# Mutating an antibody Fv against a Micromonosporaceae anti-anti-sigma factor

The target is an anti-anti-sigma factor from Micromonosporaceae.

Target sequence: MDQGGSAPVFAASAQLDGDHLHVVVHGEVDMATADTMLQTALREPAQRLTLDLRTVSFFDSAAIHAVVQLARRFPGTLTVLPSRQVRRVLEIAGLAGQDWLDRG

Starting Fv, numbered sequentially along each chain: VH: EVQLVQSGAEVKKPGASVKVSCKASGYTFTDYVYHWVRQAPGQGLEWIGGIDAEDGETYYRRKFQGRVTMTADTSTSTVYMELSSLRSEDTAVYYCARDLEKSSPLGSTAAYWGQGTLVTVSS VL: DVQVTQSPSSLSASVGDRVTITCRSSQSTYDIEDLSFMSWYLHKPGKAPQLLIYDDFFRASGVPDRFSGSGSGTDFTLTISSLQPEDFATYYCLQSSPSLYTFGQGTKVEIK

Predicted starting complex, target first:
Amino acid sequence: MDQGGSAPVFAASAQLDGDHLHVVVHGEVDMATADTMLQTALREPAQRLTLDLRTVSFFDSAAIHAVVQLARRFPGTLTVLPSRQVRRVLEIAGLAGQDWLDRG
Amino acid sequence: EVQLVQSGAEVKKPGASVKVSCKASGYTFTDYVYHWVRQAPGQGLEWIGGIDAEDGETYYRRKFQGRVTMTADTSTSTVYMELSSLRSEDTAVYYCARDLEKSSPLGSTAAYWGQGTLVTVSS
Amino acid sequence: DVQVTQSPSSLSASVGDRVTITCRSSQSTYDIEDLSFMSWYLHKPGKAPQLLIYDDFFRASGVPDRFSGSGSGTDFTLTISSLQPEDFATYYCLQSSPSLYTFGQGTKVEIK
């Protein structure tokens, strides 16, 4: 189960509340799983998106790429809730100051 | 309405310089990065460089480094590209373009284009 | 630096055909130090380029849904599901980062 480079406990689920989509992600977001996270967030028509990454344990450049795509799709209407690991990776990439990154 | 209106066609001799203008309207000029792209006869699109209108920061394709200067005039909402030491292979249609998204560390892609300016370099 | 190889250089097709065009990049769009995205343009003689697809797969405003983008990392594809008379044009991919734009060489789509 935890072999082959994929996130062993990756999960993404979406719940639409009016025009506000809530996507909750668990586990590792990497080249194997980032597209699933992205498509989960895009599947439902919504005007606002909250991407809850507070239980994400691994987050790499493919994950950052997907979040940037979501930020461009939801201009001014994306909120990302980071784990400590997600925040650290975004900080290293120079993205800690973005409007969509929740401060806590 | 986003509009980019370029200056008219130019005929130049080898060794001269040309300065093409691109006047923006319909939005806040300083929020965006602008690009210059050319197409020589029978060739594909070639990016020359870009300029962030807020602070005047420029990015040039290495091939043009030393021959191209891009400037932005916030008082007239106009970007300029000057290409010096012209050669016959610089004959092309030159386009200005504005990014889709506001300037940011994330970058964007060219979405709104001027009508093009033909620059002919002939002896 | 970044090289983007587009193929084919030209193709002949009929109205109603499905058309695919590919771009391969020497630098992954996932590179963390230089994050980038693939876009697709349509260009007709005497007209400005027209943005079709941005950020790998989003259609620009007003672009019909027969146009789709796919791919990730280094390999990207533009698909036209059912070619229309107005689609005969030259198509370009563009890999863009904050400081560098790199066009593919173009694909001319001609009527058979």

Nothing here comes from an assay: every structure and every change in binding is a model's prediction.

## Light-chain Phe37→Tyr

With Phe37→Tyr, predicted binding to the target drops. The mutation adds a hydroxyl to an aromatic ring in CDR-L1. Neither the starting design nor the mutant can be placed reliably on the target, so contacts cannot explain the loss. The starting design remains the incumbent, the design on which the next mutant is built.

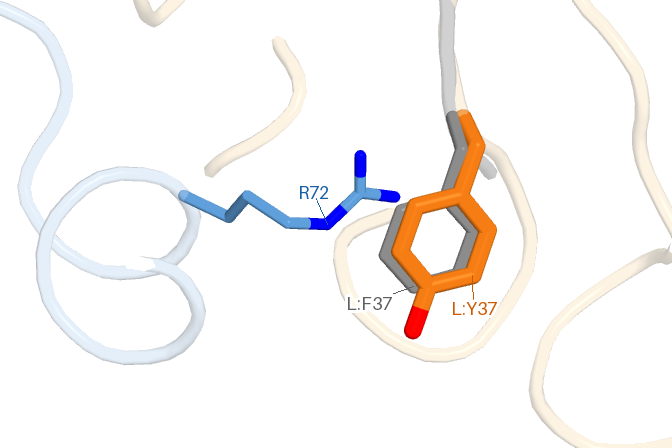
Light-chain Phe37→Tyr near target Arg72, with the old binder laid onto the new pose, the old side chain in gray, the new in orange and the target in blue. These views use one predicted model apiece and draw its polar contacts as dashes; the discussion ignores those that don't recur across predictions.

## Light-chain Leu35→Ile

Modelled in complex with the target, the Leu35→Ile mutant is seemingly a stronger binder. A credible pose now emerges, with this CDR-L1 residue resting against Ile64 on a target helix. Isoleucine is the same size as leucine but branches closer to the backbone, so the benefit probably comes from shape. The mutation is carried forward.

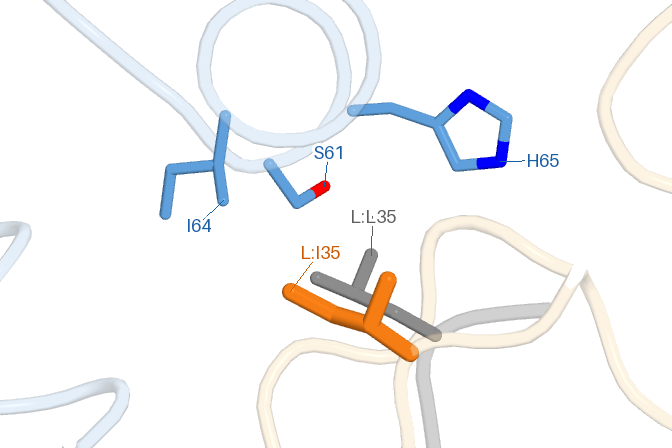
Light-chain Leu35→Ile with target Ser61, Ile64 and His65.

## Light-chain Ser36→Asp

The prediction suggests that Ser36→Asp binds less strongly than the incumbent. Ser36, in CDR-L1, makes a backbone hydrogen bond with target His65, whereas the mutant has no dependable pose. Aspartate offers the same backbone atoms, but its charge or extra bulk may disturb the loop that positions them. Serine stays.

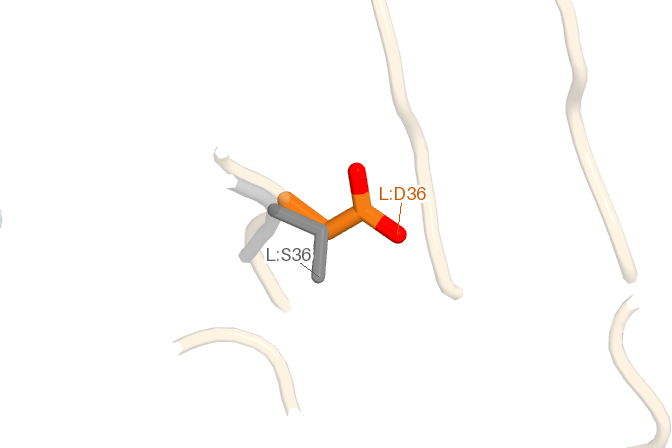
Light-chain Ser36→Asp, with no target residue close enough to draw.

## Light-chain Thr29→Asn

Thr29→Asn yields a binder expected to grip the target far less firmly than the incumbent. Thr29 only grazes target His65, yet with asparagine the whole pose becomes uncertain. So faint a contact hardly explains the loss, and threonine may instead help to shape CDR-L1. It is retained.

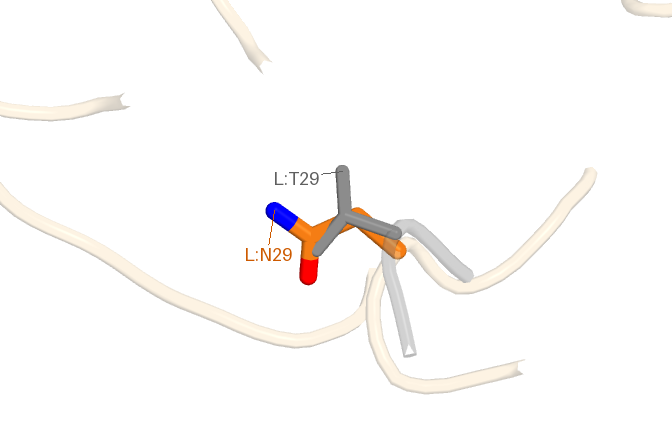
Light-chain Thr29→Asn, with the old binder laid onto the new pose and no target residue near enough to show.

## Light-chain Phe37→Thr

Computed binding falls sharply with Phe37→Thr. In the incumbent, the phenyl ring lies across His65, Val68, Gln69 and Arg72, along one face of the target helix. Threonine is probably too small to cover that surface, and the mutant cannot be placed with confidence. The incumbent stands.

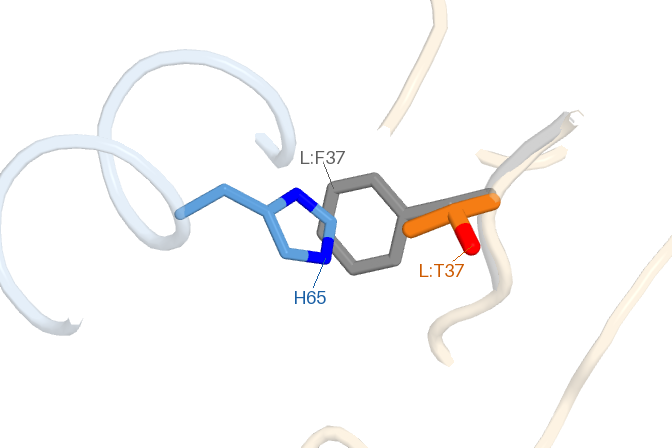
Light-chain Phe37→Thr near target His65, with the old binder laid onto the new pose.

## Light-chain Phe37→Asn

In the modelled complex, the Phe37→Asn mutant looks like a much weaker binder. A short, polar amide replaces the ring lying along the target helix, and again no reliable pose remains. Together with threonine, this suggests that the site needs a broad, largely nonpolar side chain. Phe37 is kept.

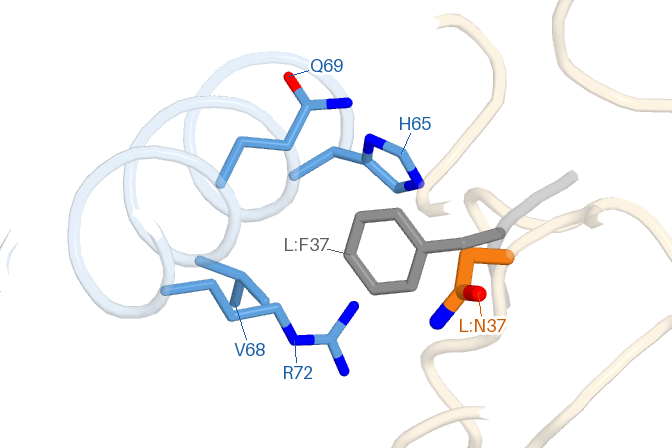
Light-chain Phe37→Asn with target His65, Val68, Gln69 and Arg72.

## Light-chain Ile35→Pro

It seems from the model that Ile35→Pro binds far less strongly than the incumbent. Isoleucine's packing against target Ile64 gives way to an uncertain pose. Proline restricts the backbone and removes its amide hydrogen, which could be costly right beside the hydrogen bond made by light-chain Ser36. The mutation is dropped.

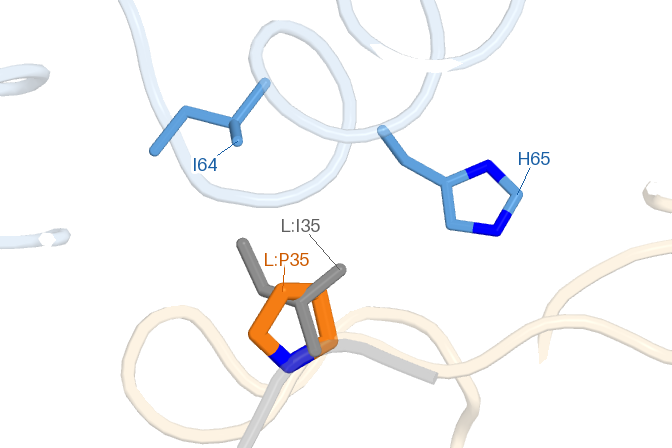
Light-chain Ile35→Pro with target Ile64 and His65.

## Light-chain Asp56→Gln

Asp56→Gln gives a binder predicted to hold the target less firmly than the incumbent. Both side chains at this CDR-L2 position merely brush target His65 and Gln69, but contacts shift elsewhere. Heavy-chain Glu101 now meets target Arg72, light-chain Asp55 meets target Gln69, and light-chain Ile32 trades target Ala93 for Ser61. Heavy-chain Leu106 loses its backbone hydrogen bond with target Arg72. These mixed changes point to no clear cause, and aspartate stays.

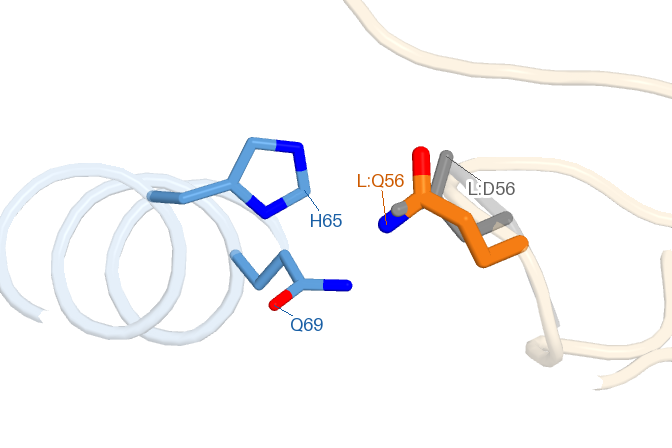
Light-chain Asp56→Gln with target His65 and Gln69.

## Light-chain Pro98→Arg

Predicted binding rises with Pro98→Arg. Neither residue at this CDR-L3 position keeps a steady contact with the target. Elsewhere, heavy-chain Glu101 gains packing against target Arg72, heavy-chain Leu106 loses its backbone hydrogen bond with that arginine, and light-chain Ile32 leaves target Ile64 and Ala93.

Several of these shifts also accompany the unfavorable Asp56→Gln, so they do not explain the gain. An indirect effect on loop shape or charge is possible. Arg98 joins Ile35 in the incumbent's light chain.

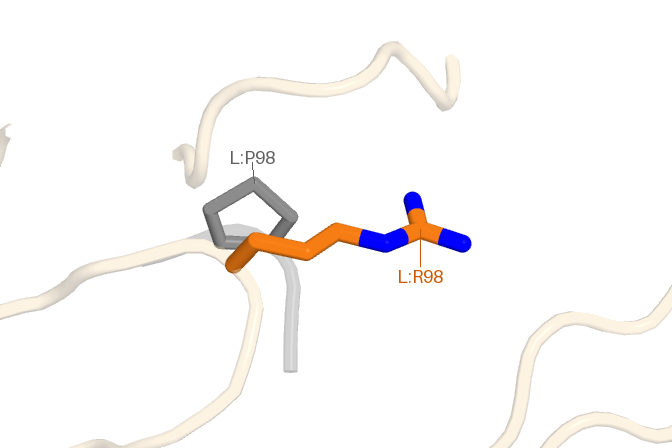
Light-chain Pro98→Arg, with no target residue close enough to draw.

## Light-chain Ser36→His

Modelled with the target, the Ser36→His mutant appears to be a much weaker binder. Serine's backbone hydrogen bond with target His65 gives way to a complex with no trustworthy pose. Aspartate and histidine differ in charge but are both larger than serine, which hints that the loop has little room here. Ser36 remains.

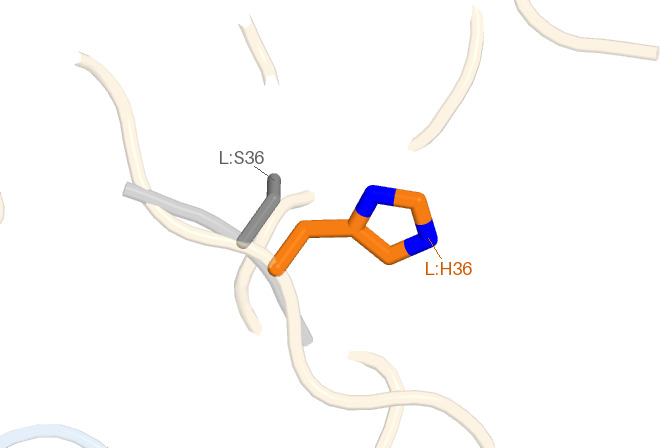
Light-chain Ser36→His, with no target residue near enough to show.

## Light-chain Ile35→Val

By the model's account, Ile35→Val binds far less strongly than the incumbent. Valine keeps the branching but is a carbon shorter, and it loses the contact with target Ile64, only skimming His65. Light-chain Ile32 picks up target Ile64, while light-chain Phe58 loses target Leu42. Reach seems to matter as well as shape, and isoleucine stays.

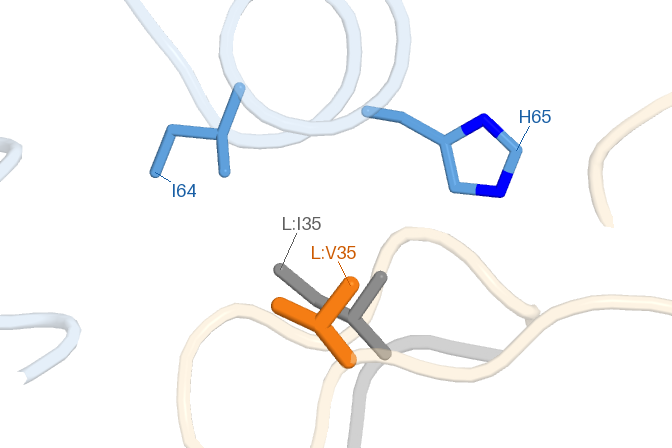
Light-chain Ile35→Val with target Ile64 and His65.

## Heavy-chain Glu101→Phe

Glu101→Phe yields a binder predicted to grip the target far more firmly than the incumbent. This CDR-H3 residue lies against target Arg72 both before and after. Glutamate might seem arginine's natural partner, but its modelled contact is packing, with no salt bridge. A phenyl ring could offer a broader surface and a cation–π interaction with the guanidinium group, though that is an inference. Phe101 is carried forward.

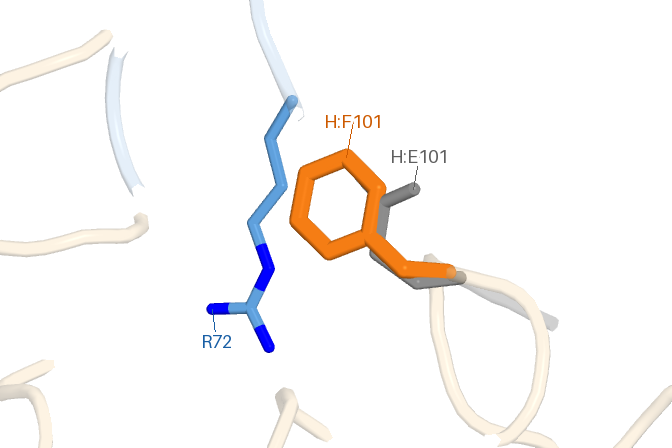
Heavy-chain Glu101→Phe with target Arg72.

## Heavy-chain Phe101→Leu

Given Phe101→Leu, computed binding drops steeply. Leucine still touches target Arg72, so a hydrophobic contact alone is apparently not enough. This fits the idea that the flat aromatic face is what suits the arginine. The incumbent keeps its phenylalanine.

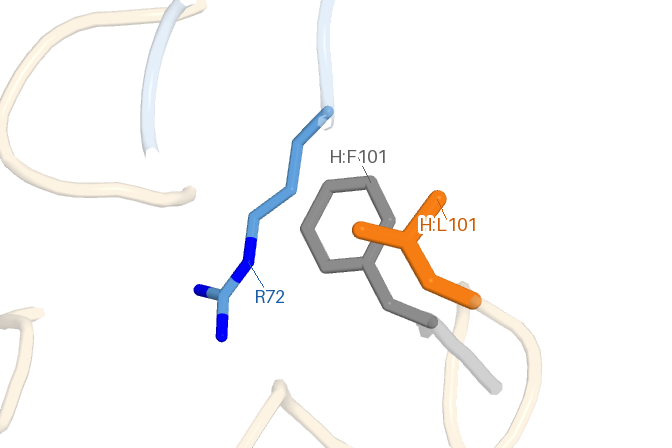
Heavy-chain Phe101→Leu with target Arg72.

## Heavy-chain Phe101→Gly

The Phe101→Gly mutant, as modelled on the target, is seemingly a weaker binder. Without a side chain, the position loses its contact with target Arg72, and light-chain Asp55 gains packing there. That compensation, or a more flexible loop, may be why glycine costs less than leucine. Phe101 stays.

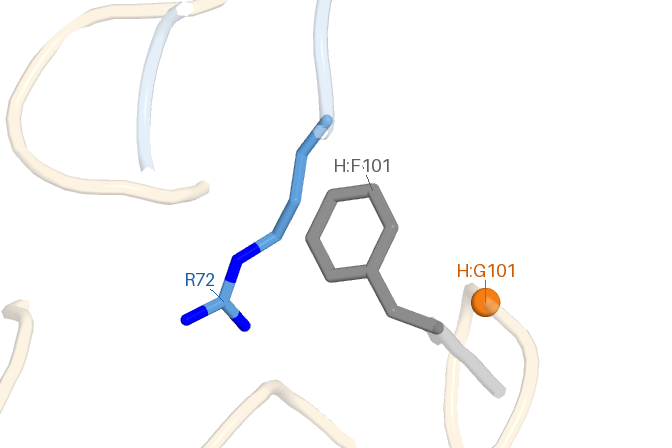
Heavy-chain Phe101→Gly with target Arg72.

## Light-chain Phe37→Tyr on the current incumbent

This time, Phe37→Tyr is predicted to bind about as strongly as the incumbent. Tyrosine preserves the ring's packing against target His65, Val68 and Gln69 and adds a hydrogen bond to the His65 backbone. That bond may only repay the cost of stripping water from the hydroxyl. The same mutation is unfavorable in the starting design, so its effect appears to depend on the surrounding sequence. The incumbent is unchanged.

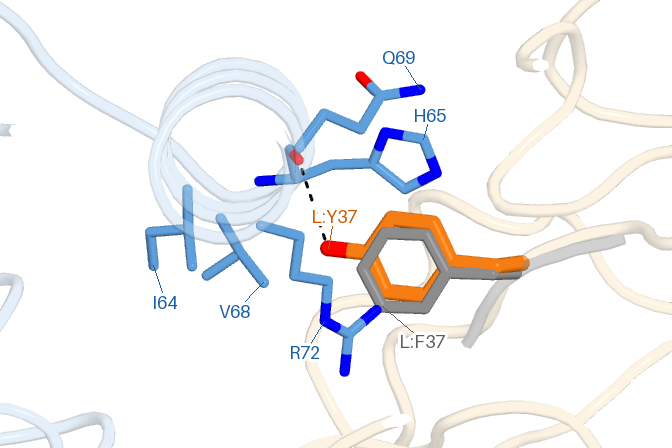
Light-chain Phe37→Tyr with target Ile64, His65, Val68, Gln69 and Arg72.

## Light-chain Ile35→Met

Ile35→Met produces a binder expected to hold on about as firmly as the incumbent. Isoleucine at this stage touches target Ser61, Ile64 and His65, and methionine keeps Ile64 and His65. Its flexible chain plausibly supplies the reach that valine lacks while adapting better than leucine. With no clear gain, Ile35 remains.

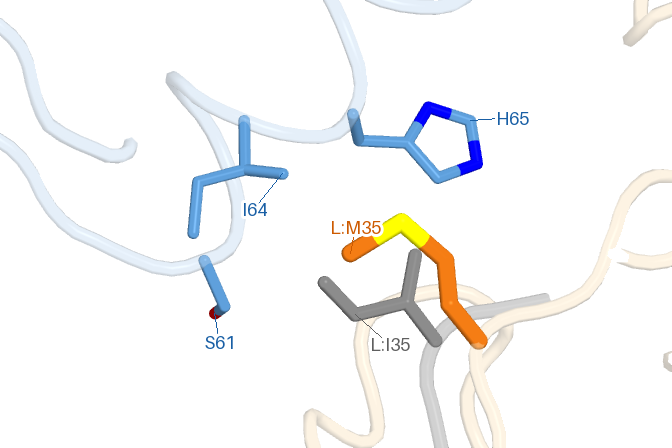
Light-chain Ile35→Met with target Ser61, Ile64 and His65.

## Light-chain Asp56→Tyr

Predicted binding falls a long way with Asp56→Tyr. In this incumbent, Asp56 hydrogen-bonds to target His65. Tyrosine also makes such a bond and adds packing against target His65 and Gln69. Meanwhile, light-chain Phe37 loses target Gln69, light-chain Ile32 moves from target Ser61 to Ile64, and light-chain Thr29 gains a backbone hydrogen bond with target His65.

The new ring may crowd its neighbors. Since glutamine also fares poorly, aspartate's small size or negative charge may count for more than added contact. The mutation is not kept.

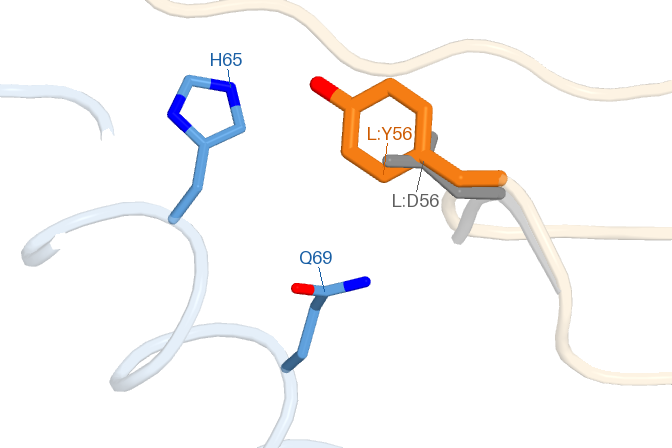
Light-chain Asp56→Tyr with target His65 and Gln69.

## The resulting design

The best design overall carries light-chain Leu35→Ile + light-chain Pro98→Arg + heavy-chain Glu101→Phe. It is predicted to bind far better than the starting design, and its interface is modelled with confidence.

Final sequence: VH: EVQLVQSGAEVKKPGASVKVSCKASGYTFTDYVYHWVRQAPGQGLEWIGGIDAEDGETYYRRKFQGRVTMTADTSTSTVYMELSSLRSEDTAVYYCARDLFKSSPLGSTAAYWGQGTLVTVSS VL: DVQVTQSPSSLSASVGDRVTITCRSSQSTYDIEDISFMSWYLHKPGKAPQLLIYDDFFRASGVPDRFSGSGSGTDFTLTISSLQPEDFATYYCLQSSRSLYTFGQGTKVEIK

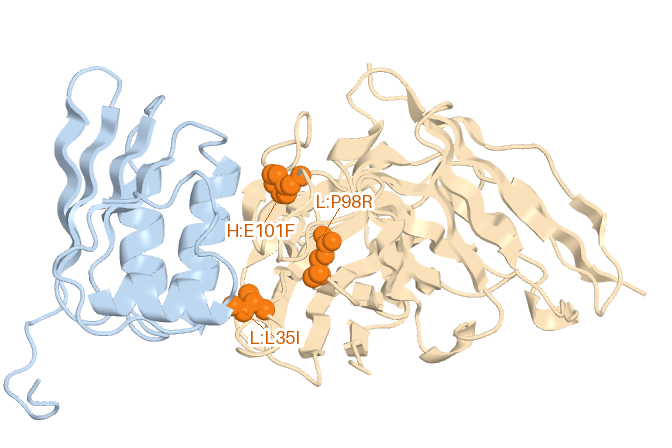
The whole final complex, with the target in pale blue, the binder in pale orange and the side chains that differ from the start as orange spheres.

## What this target wants from a binder

The predictions favor a binder that covers the target's helical surface from Ser61 to Arg72, largely with CDR-L1. Light-chain position 35 needs a hydrophobic side chain that fits against target Ile64, with isoleucine and methionine about equal. Light-chain position 36 does best as a small serine, making a backbone hydrogen bond with target His65. Light-chain position 37 calls for an aromatic ring over target His65, Val68 and Gln69.

Target Arg72 is best partnered by phenylalanine at heavy-chain position 101. In the final model, it also forms a salt bridge with light-chain Asp55 and a backbone hydrogen bond with heavy-chain Gly107. Beside target His65, the predictions prefer a compact aspartate at light-chain position 56.

Around this core, light-chain Tyr30 covers target Met31, Ser61, Ala62 and His65. Light-chain Phe57 and Phe58 meet target Leu42, while heavy-chain Pro105 and Leu106 rest on target Leu95 and Val68, respectively. These positions are never mutated, so their preferences remain open.

In the light chain, the predictions argue against leucine, valine or proline at 35, aspartate or histidine at 36, small polar residues at 37, and glutamine or tyrosine at 56. In the heavy chain, they argue against giving up the ring at 101. Positions with little or no target contact deserve care too, since the predictions favor threonine over asparagine at light-chain 29 and arginine over proline at light-chain 98.